User: The target is a bacterial molybdenum cofactor carrier: MLTLVSGGQTGVDRAALDVAMERGMAVGGWCPAGRWAEDGAIAPGYPLRETPSPDPAQRTEWNVRDSHGTLLLVAGAASAGTELTGEAARRLGRPLHSRRLEAVPDVDHFRRWLHAHKITVLNVAGPRESESPGIYDAARAYLRAVLP

The starting design is a 70-residue minibinder: SDEENEDALVEFLEKTGMSYAEVLKAFKEGKISDEKIAEVLGLNPEQVKAFREYVLEMGRGYDEWLKLRQ

How does it sit on the target?

Model: It has no reliably predicted position there. Every structure and binding outcome here is computed rather than measured.

User: Would Met58Arg hurt the binder's grip?

Model: Yes, it is predicted to weaken binding. The swap puts a positive charge in place of a flexible, nonpolar side chain on helix 4. Neither version docks convincingly, so contacts cannot explain the difference. The starting design remains the parent sequence.

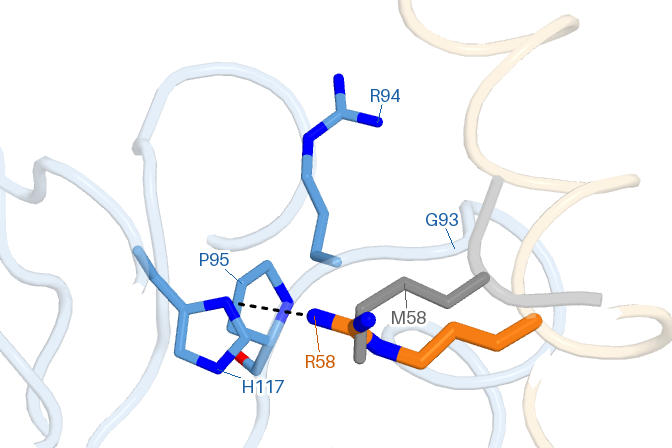
Met58Arg near target Gly93, Arg94, Pro95 and His117, with the old side chain gray, the new one orange and target residues blue. Only one of the repeated predictions is pictured each time, with dashes for its possible hydrogen bonds; the text goes by what most predictions agree on, which may be fewer bonds.

User: Sort Leu13Met with Glu57Val: stronger binder, weaker binder, or no change?

Model: A far stronger binder, as predicted, and the new parent sequence. A defined pose emerges, with Met13 on helix 1 against target Ala116 and Val57 on helix 4 against target Arg90. Methionine may mould around alanine's methyl group, while valine could suit the hydrocarbon stretch of arginine. Neither swap can be credited alone.

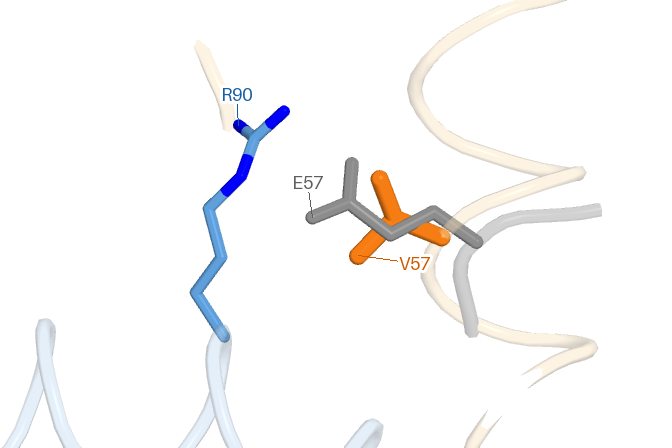
Glu57Val beside target Arg90.

User: Tag the Val10Trp and Leu68Ala mutant: better, worse or tie?

Model: Far worse in the prediction. Val10 rests against target Trp113 and Ala116, and Leu68 against target Asp66, but the mutant has no dependable pose. Tryptophan may overcrowd the first patch, or alanine may fall short of the second.

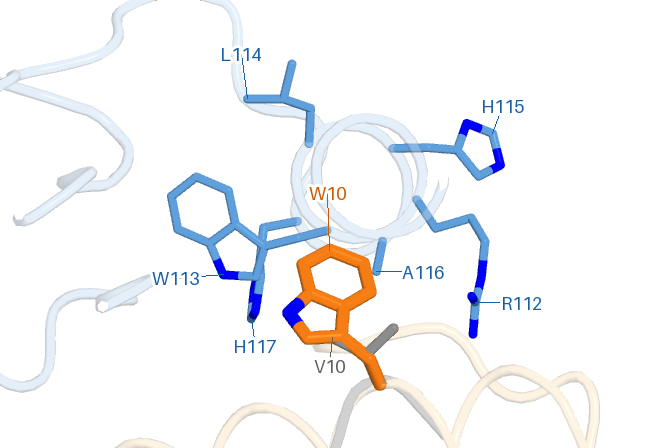
Val10Trp overlaid on the parent's pose, near target Trp113 and Ala116.

User: Would Glu6Met with Trp65His loosen the binder's hold?

Model: Yes, predicted binding drops sharply. Glu6 hydrogen-bonds to target Trp113 and His117. Trp65 bonds to the backbone of target His68 and lies against target His68, Arg94 and His117. Methionine cannot reproduce glutamate's bonds and histidine covers less surface than tryptophan, so either could explain why docking becomes uncertain.

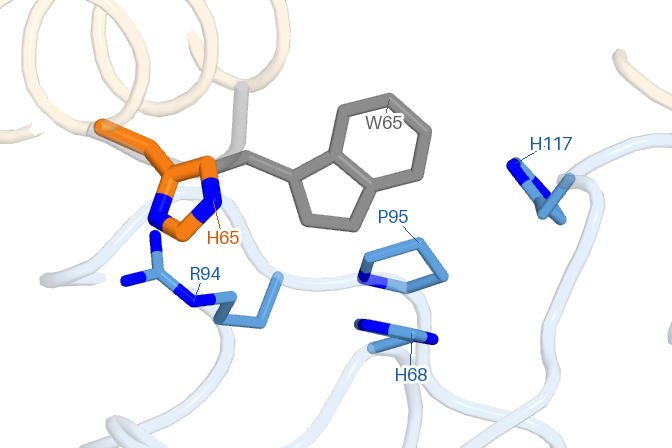
Trp65His overlaid on the parent's pose, near target His68, Arg94 and His117.

User: Does Tyr20Leu come out stronger, weaker or unchanged?

Model: Much weaker, as modelled. Tyr20 on helix 2 leans on target His117, and with leucine no clear pose remains. A flat aromatic ring probably suits that histidine better than a branched side chain.

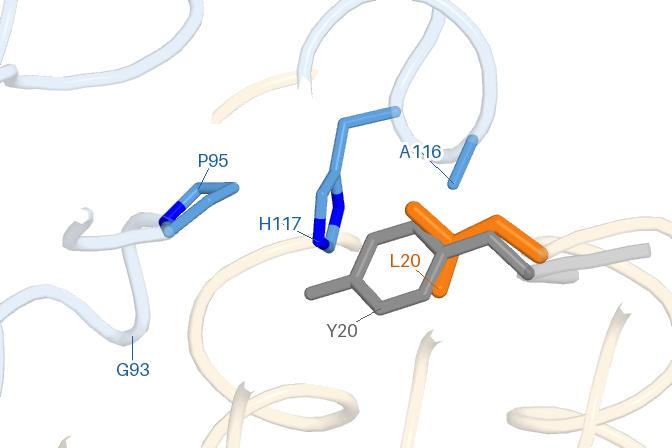
Tyr20Leu near target Gly93, Pro95 and His117.

User: Is Gly61Val better, worse or a tie?

Model: It is predicted to be far worse. Gly61 on helix 4 just grazes target Leu92, Gly93 and Arg94, and the mutant cannot be placed reliably. Glycine's lack of a side chain may be what lets the helix approach so closely.

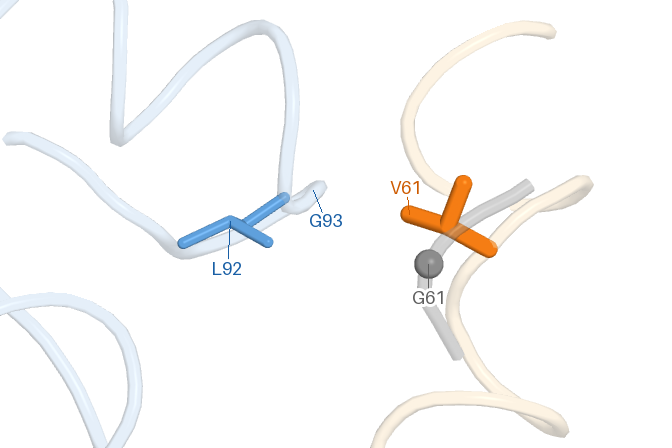
Gly61Val beside target Leu92 and Gly93.

User: Would Gly61Trp with Arg69Tyr hurt the grip?

Model: Yes, binding is expected to weaken greatly, with no settled pose. Arg69 lies against target His68 and Lys118, hydrogen-bonding to the histidine and to the lysine's backbone. Tyrosine may fail to replace those bonds, and tryptophan may not fit where Gly61 skims the target. The effects cannot be separated.

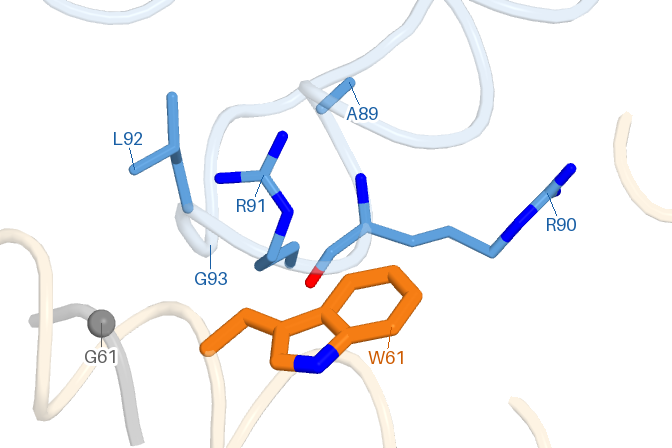
Gly61Trp near target Ala89 through Gly93.

User: Which bin takes Leu9His: stronger, weaker or no change?

Model: Weaker by a wide predicted margin. Leu9 only brushes target His117, which hardly explains why the mutant loses its defined pose. Perhaps leucine supports helix 1 in a way that the more polar histidine cannot.

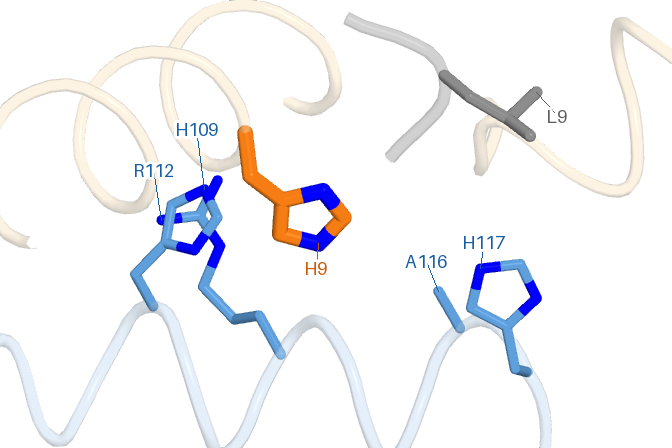
Leu9His overlaid on the parent's pose, near target Ala116 and His117.

User: Better, worse or tie for Glu6Leu with Arg69Met?

Model: Far worse, as computed, and the docking is unresolved. Glu6 hydrogen-bonds to target Trp113 and His117, and Arg69 to target His68 and Lys118. Both replacements are nonpolar, which suggests that bulk cannot stand in for polar bonds at one or both sites.

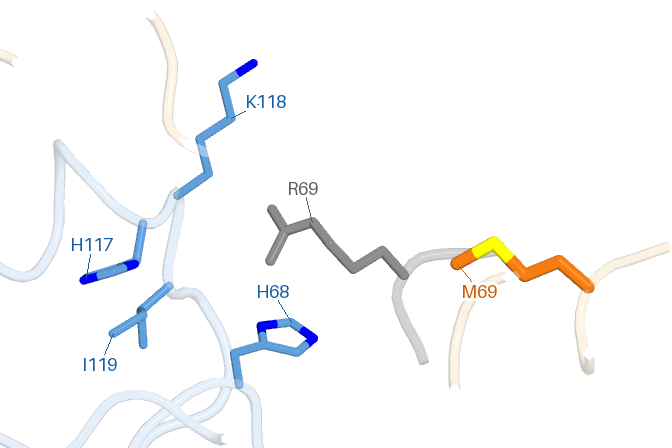
Arg69Met overlaid on the parent's pose, near target His68 and Lys118.

User: Would Tyr20Ser weaken the hold?

Model: Yes, the predicted loss is large. The mutant still docks, but serine scarcely reaches target Ala116 and His117, where tyrosine pressed against the histidine. Met13 picks up contact with target His117, while Asp2 stops packing against target Arg90, Met58 leaves target Pro95, and Trp65 loses its bond to the backbone of target His68. Together with Tyr20Leu, this suggests that the ring matters.

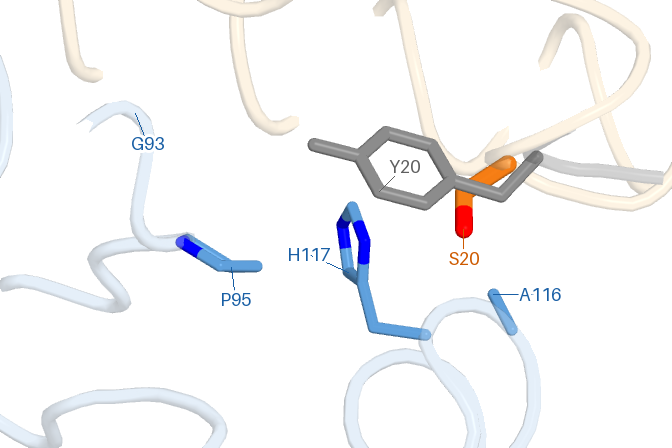
Tyr20Ser near target Pro95, Ala116 and His117.

User: Sort Ala50Glu: stronger, weaker or no change?

Model: Stronger in the prediction, so it joins the parent sequence. Neither residue at this helix 4 position keeps a lasting contact with the target, and Asp2 loses its packing against target Arg90, so contacts do not explain the gain. Extra negative charge might suit this arginine-rich site from a distance.

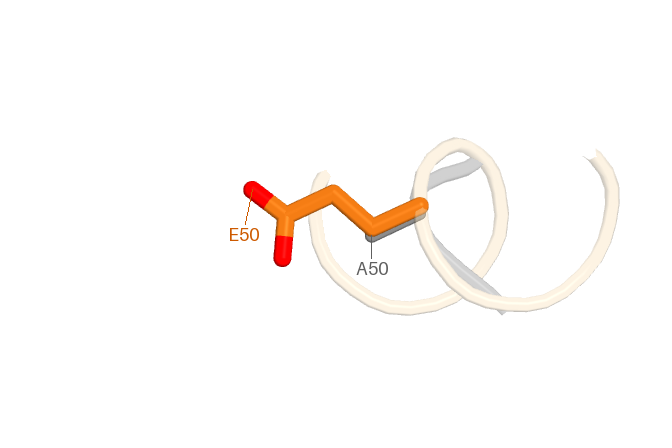
Ala50Glu, with no target residue close enough to draw.

User: How would you tag Glu6Ile with Glu14Phe: better, worse or tie?

Model: Much worse, as modelled, with no trustworthy pose. Glu6 hydrogen-bonds to target Trp113 and His117, and Glu14 forms a salt bridge with target Arg112. Isoleucine and phenylalanine offer neither interaction, so losing either carboxylate could be responsible.

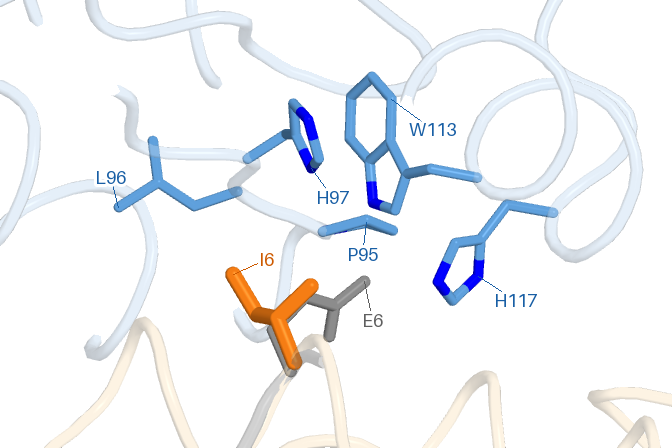
Glu6Ile overlaid on the parent's pose, near target Leu96, Trp113 and His117.

User: Would Met58Ala cost the binder any grip?

Model: Yes, a great deal of its predicted grip. Met58 lies along the target loop of Gly93, Arg94 and Pro95, and with alanine the placement becomes doubtful. A methyl group is probably too short to cover the loop. Arginine's earlier result, in the starting design, hints that length alone is not enough.

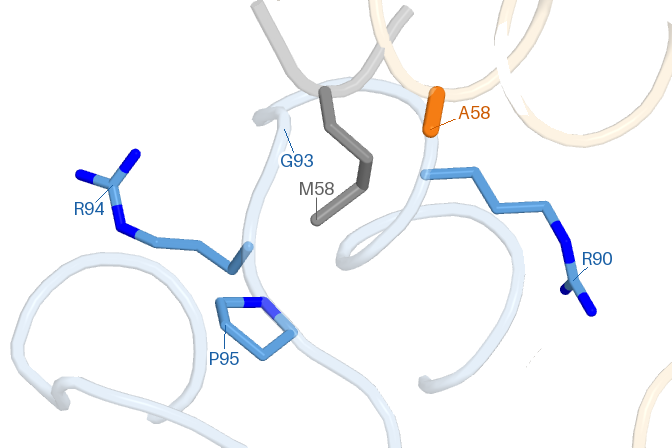
Met58Ala near target Arg90, Gly93, Arg94 and Pro95.

User: Is Asp2Tyr with Glu6Trp a stronger binder, a weaker one, or the same?

Model: A far weaker one is predicted, with no clear docking. The swaps remove the acids behind Asp2's salt bridge to target Arg90 and Glu6's hydrogen bonds to target Trp113 and His117. The large rings may also crowd the interface, though neither swap can be singled out.

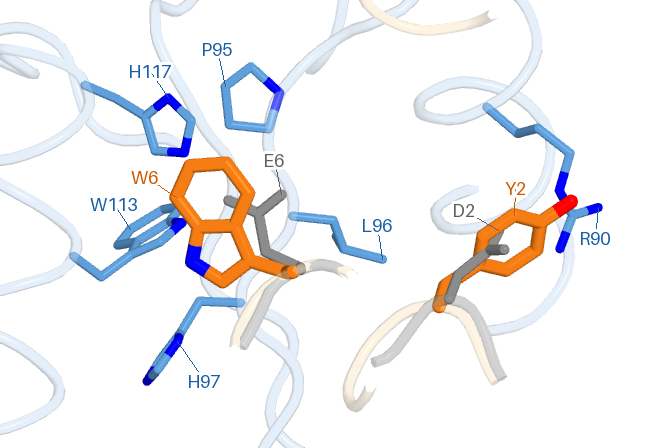
Asp2Tyr and Glu6Trp overlaid on the parent's pose, near target Arg90, Trp113 and His117.

User: Tag Glu64Leu: better, worse or tie?

Model: Better, as computed, and it is carried into the parent sequence. Glu64 grazes target Arg94, whereas leucine lightly meets target Arg91 and Leu92, and the binder shifts. Met13 gains contact with target His117, while Tyr20 meets target Pro95 and hydrogen-bonds to the backbone of target Gly93. In exchange, Met58 leaves target Arg94 and Pro95, and Trp65 loses its bond to the backbone of target His68. The benefit may owe more to this reseating than to leucine's own contacts.

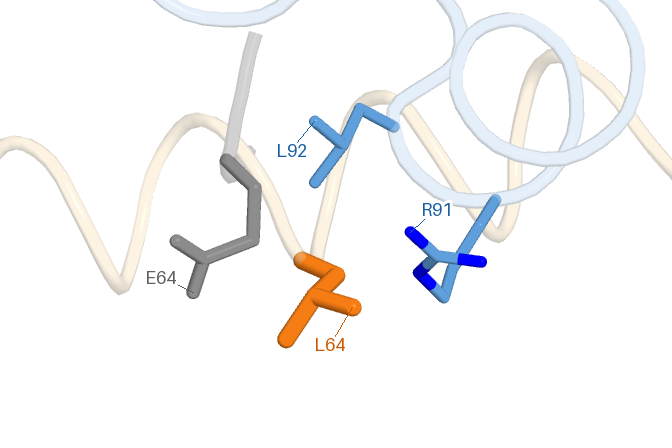
Glu64Leu with the two binders overlaid, near target Arg91 and Leu92.

User: Would Gly61Asn hurt binding?

Model: Yes, it is expected to weaken it severely. Gly61 now skims target Arg90 through Gly93, and asparagine leaves no convincing pose. A polar side chain fares poorly just as valine does, which points to a lack of room.

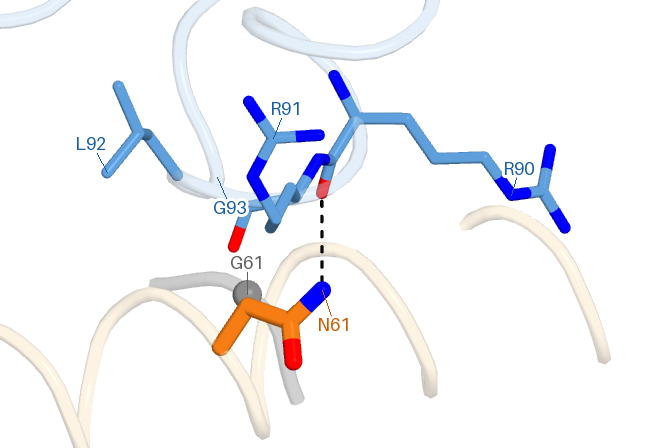
Gly61Asn near target Arg90 through Gly93.

User: Where does Tyr62Arg fall: stronger, weaker or unchanged?

Model: Much weaker in the prediction. Tyr62 lightly contacts target Leu92, Gly93 and Arg94, and arginine keeps only the first two. Met58 regains target Arg94, but binder Trp65 loses both that residue and its hydrogen bond to the backbone of target Arg65. A positive charge near the target's arginines may unsettle the neighbouring contacts.

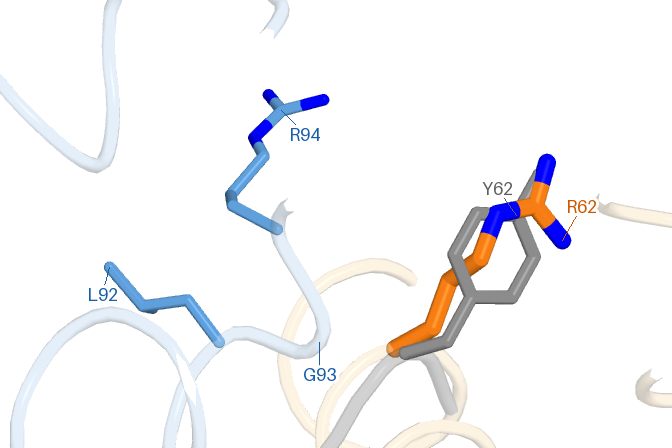
Tyr62Arg near target Leu92, Gly93 and Arg94.

User: Is Glu14Ser better, worse or a tie?

Model: Far worse, as modelled. Glu14 forms a salt bridge with target Arg112, while the short, neutral serine holds no consistent contact. Since this swap comes alone, it is good evidence that the charge pair matters.

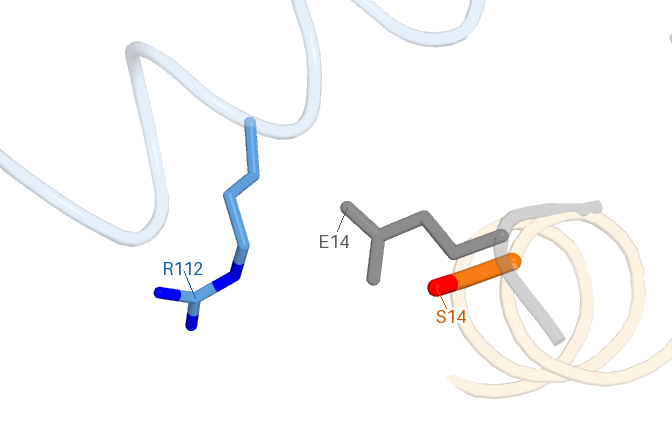
Glu14Ser beside target Arg112.

User: Which design comes out best overall?

Model: The one carrying Leu13Met, Ala50Glu, Glu57Val and Glu64Leu. It has a confidently modelled interface and is predicted to bind far better than the start.

Its sequence is: SDEENEDALVEFMEKTGMSYAEVLKAFKEGKISDEKIAEVLGLNPEQVKEFREYVLVMGRGYDLWLKLRQ

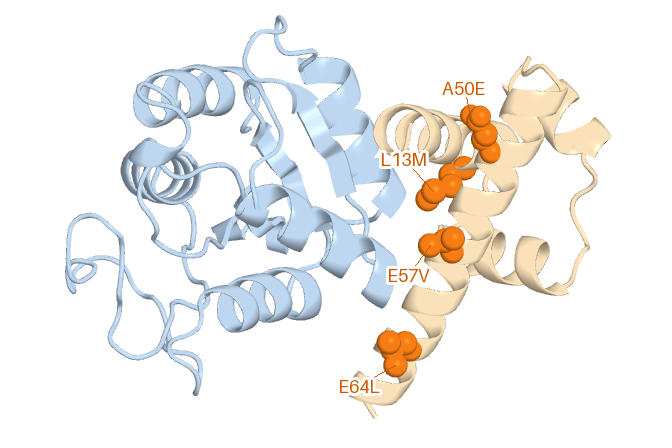
The whole final complex, with the target pale blue, the binder pale orange and side chains that differ from the start as orange spheres.

User: What does this target want from a binder?

Model: The predictions favor acids on helix 1 facing the target's arginines: binder Asp2, Asp7 and Glu14 pair with target Arg90, Arg99 and Arg112, respectively. Glu6 adds hydrogen bonds to target Trp113 and His117. Of these acids, only Glu14 is tested alone.

They also favor fitted nonpolar side chains: Val10 against target Trp113, Met13 against target Ala116 and His117, and Val57 and Met58 against target Arg90. Aromatics that both pack and hydrogen-bond to the target's backbone suit binder positions 20 and 65. Leu9, Glu50, Tyr62 and Leu64 are preferred despite little or no direct contact, and position 61 does best as glycine.

The predictions argue against adding a side chain at binder position 61, removing the ring at 20, shortening Met58, putting arginine at 58 or 62, or trading helix 1's interface acids for uncharged residues.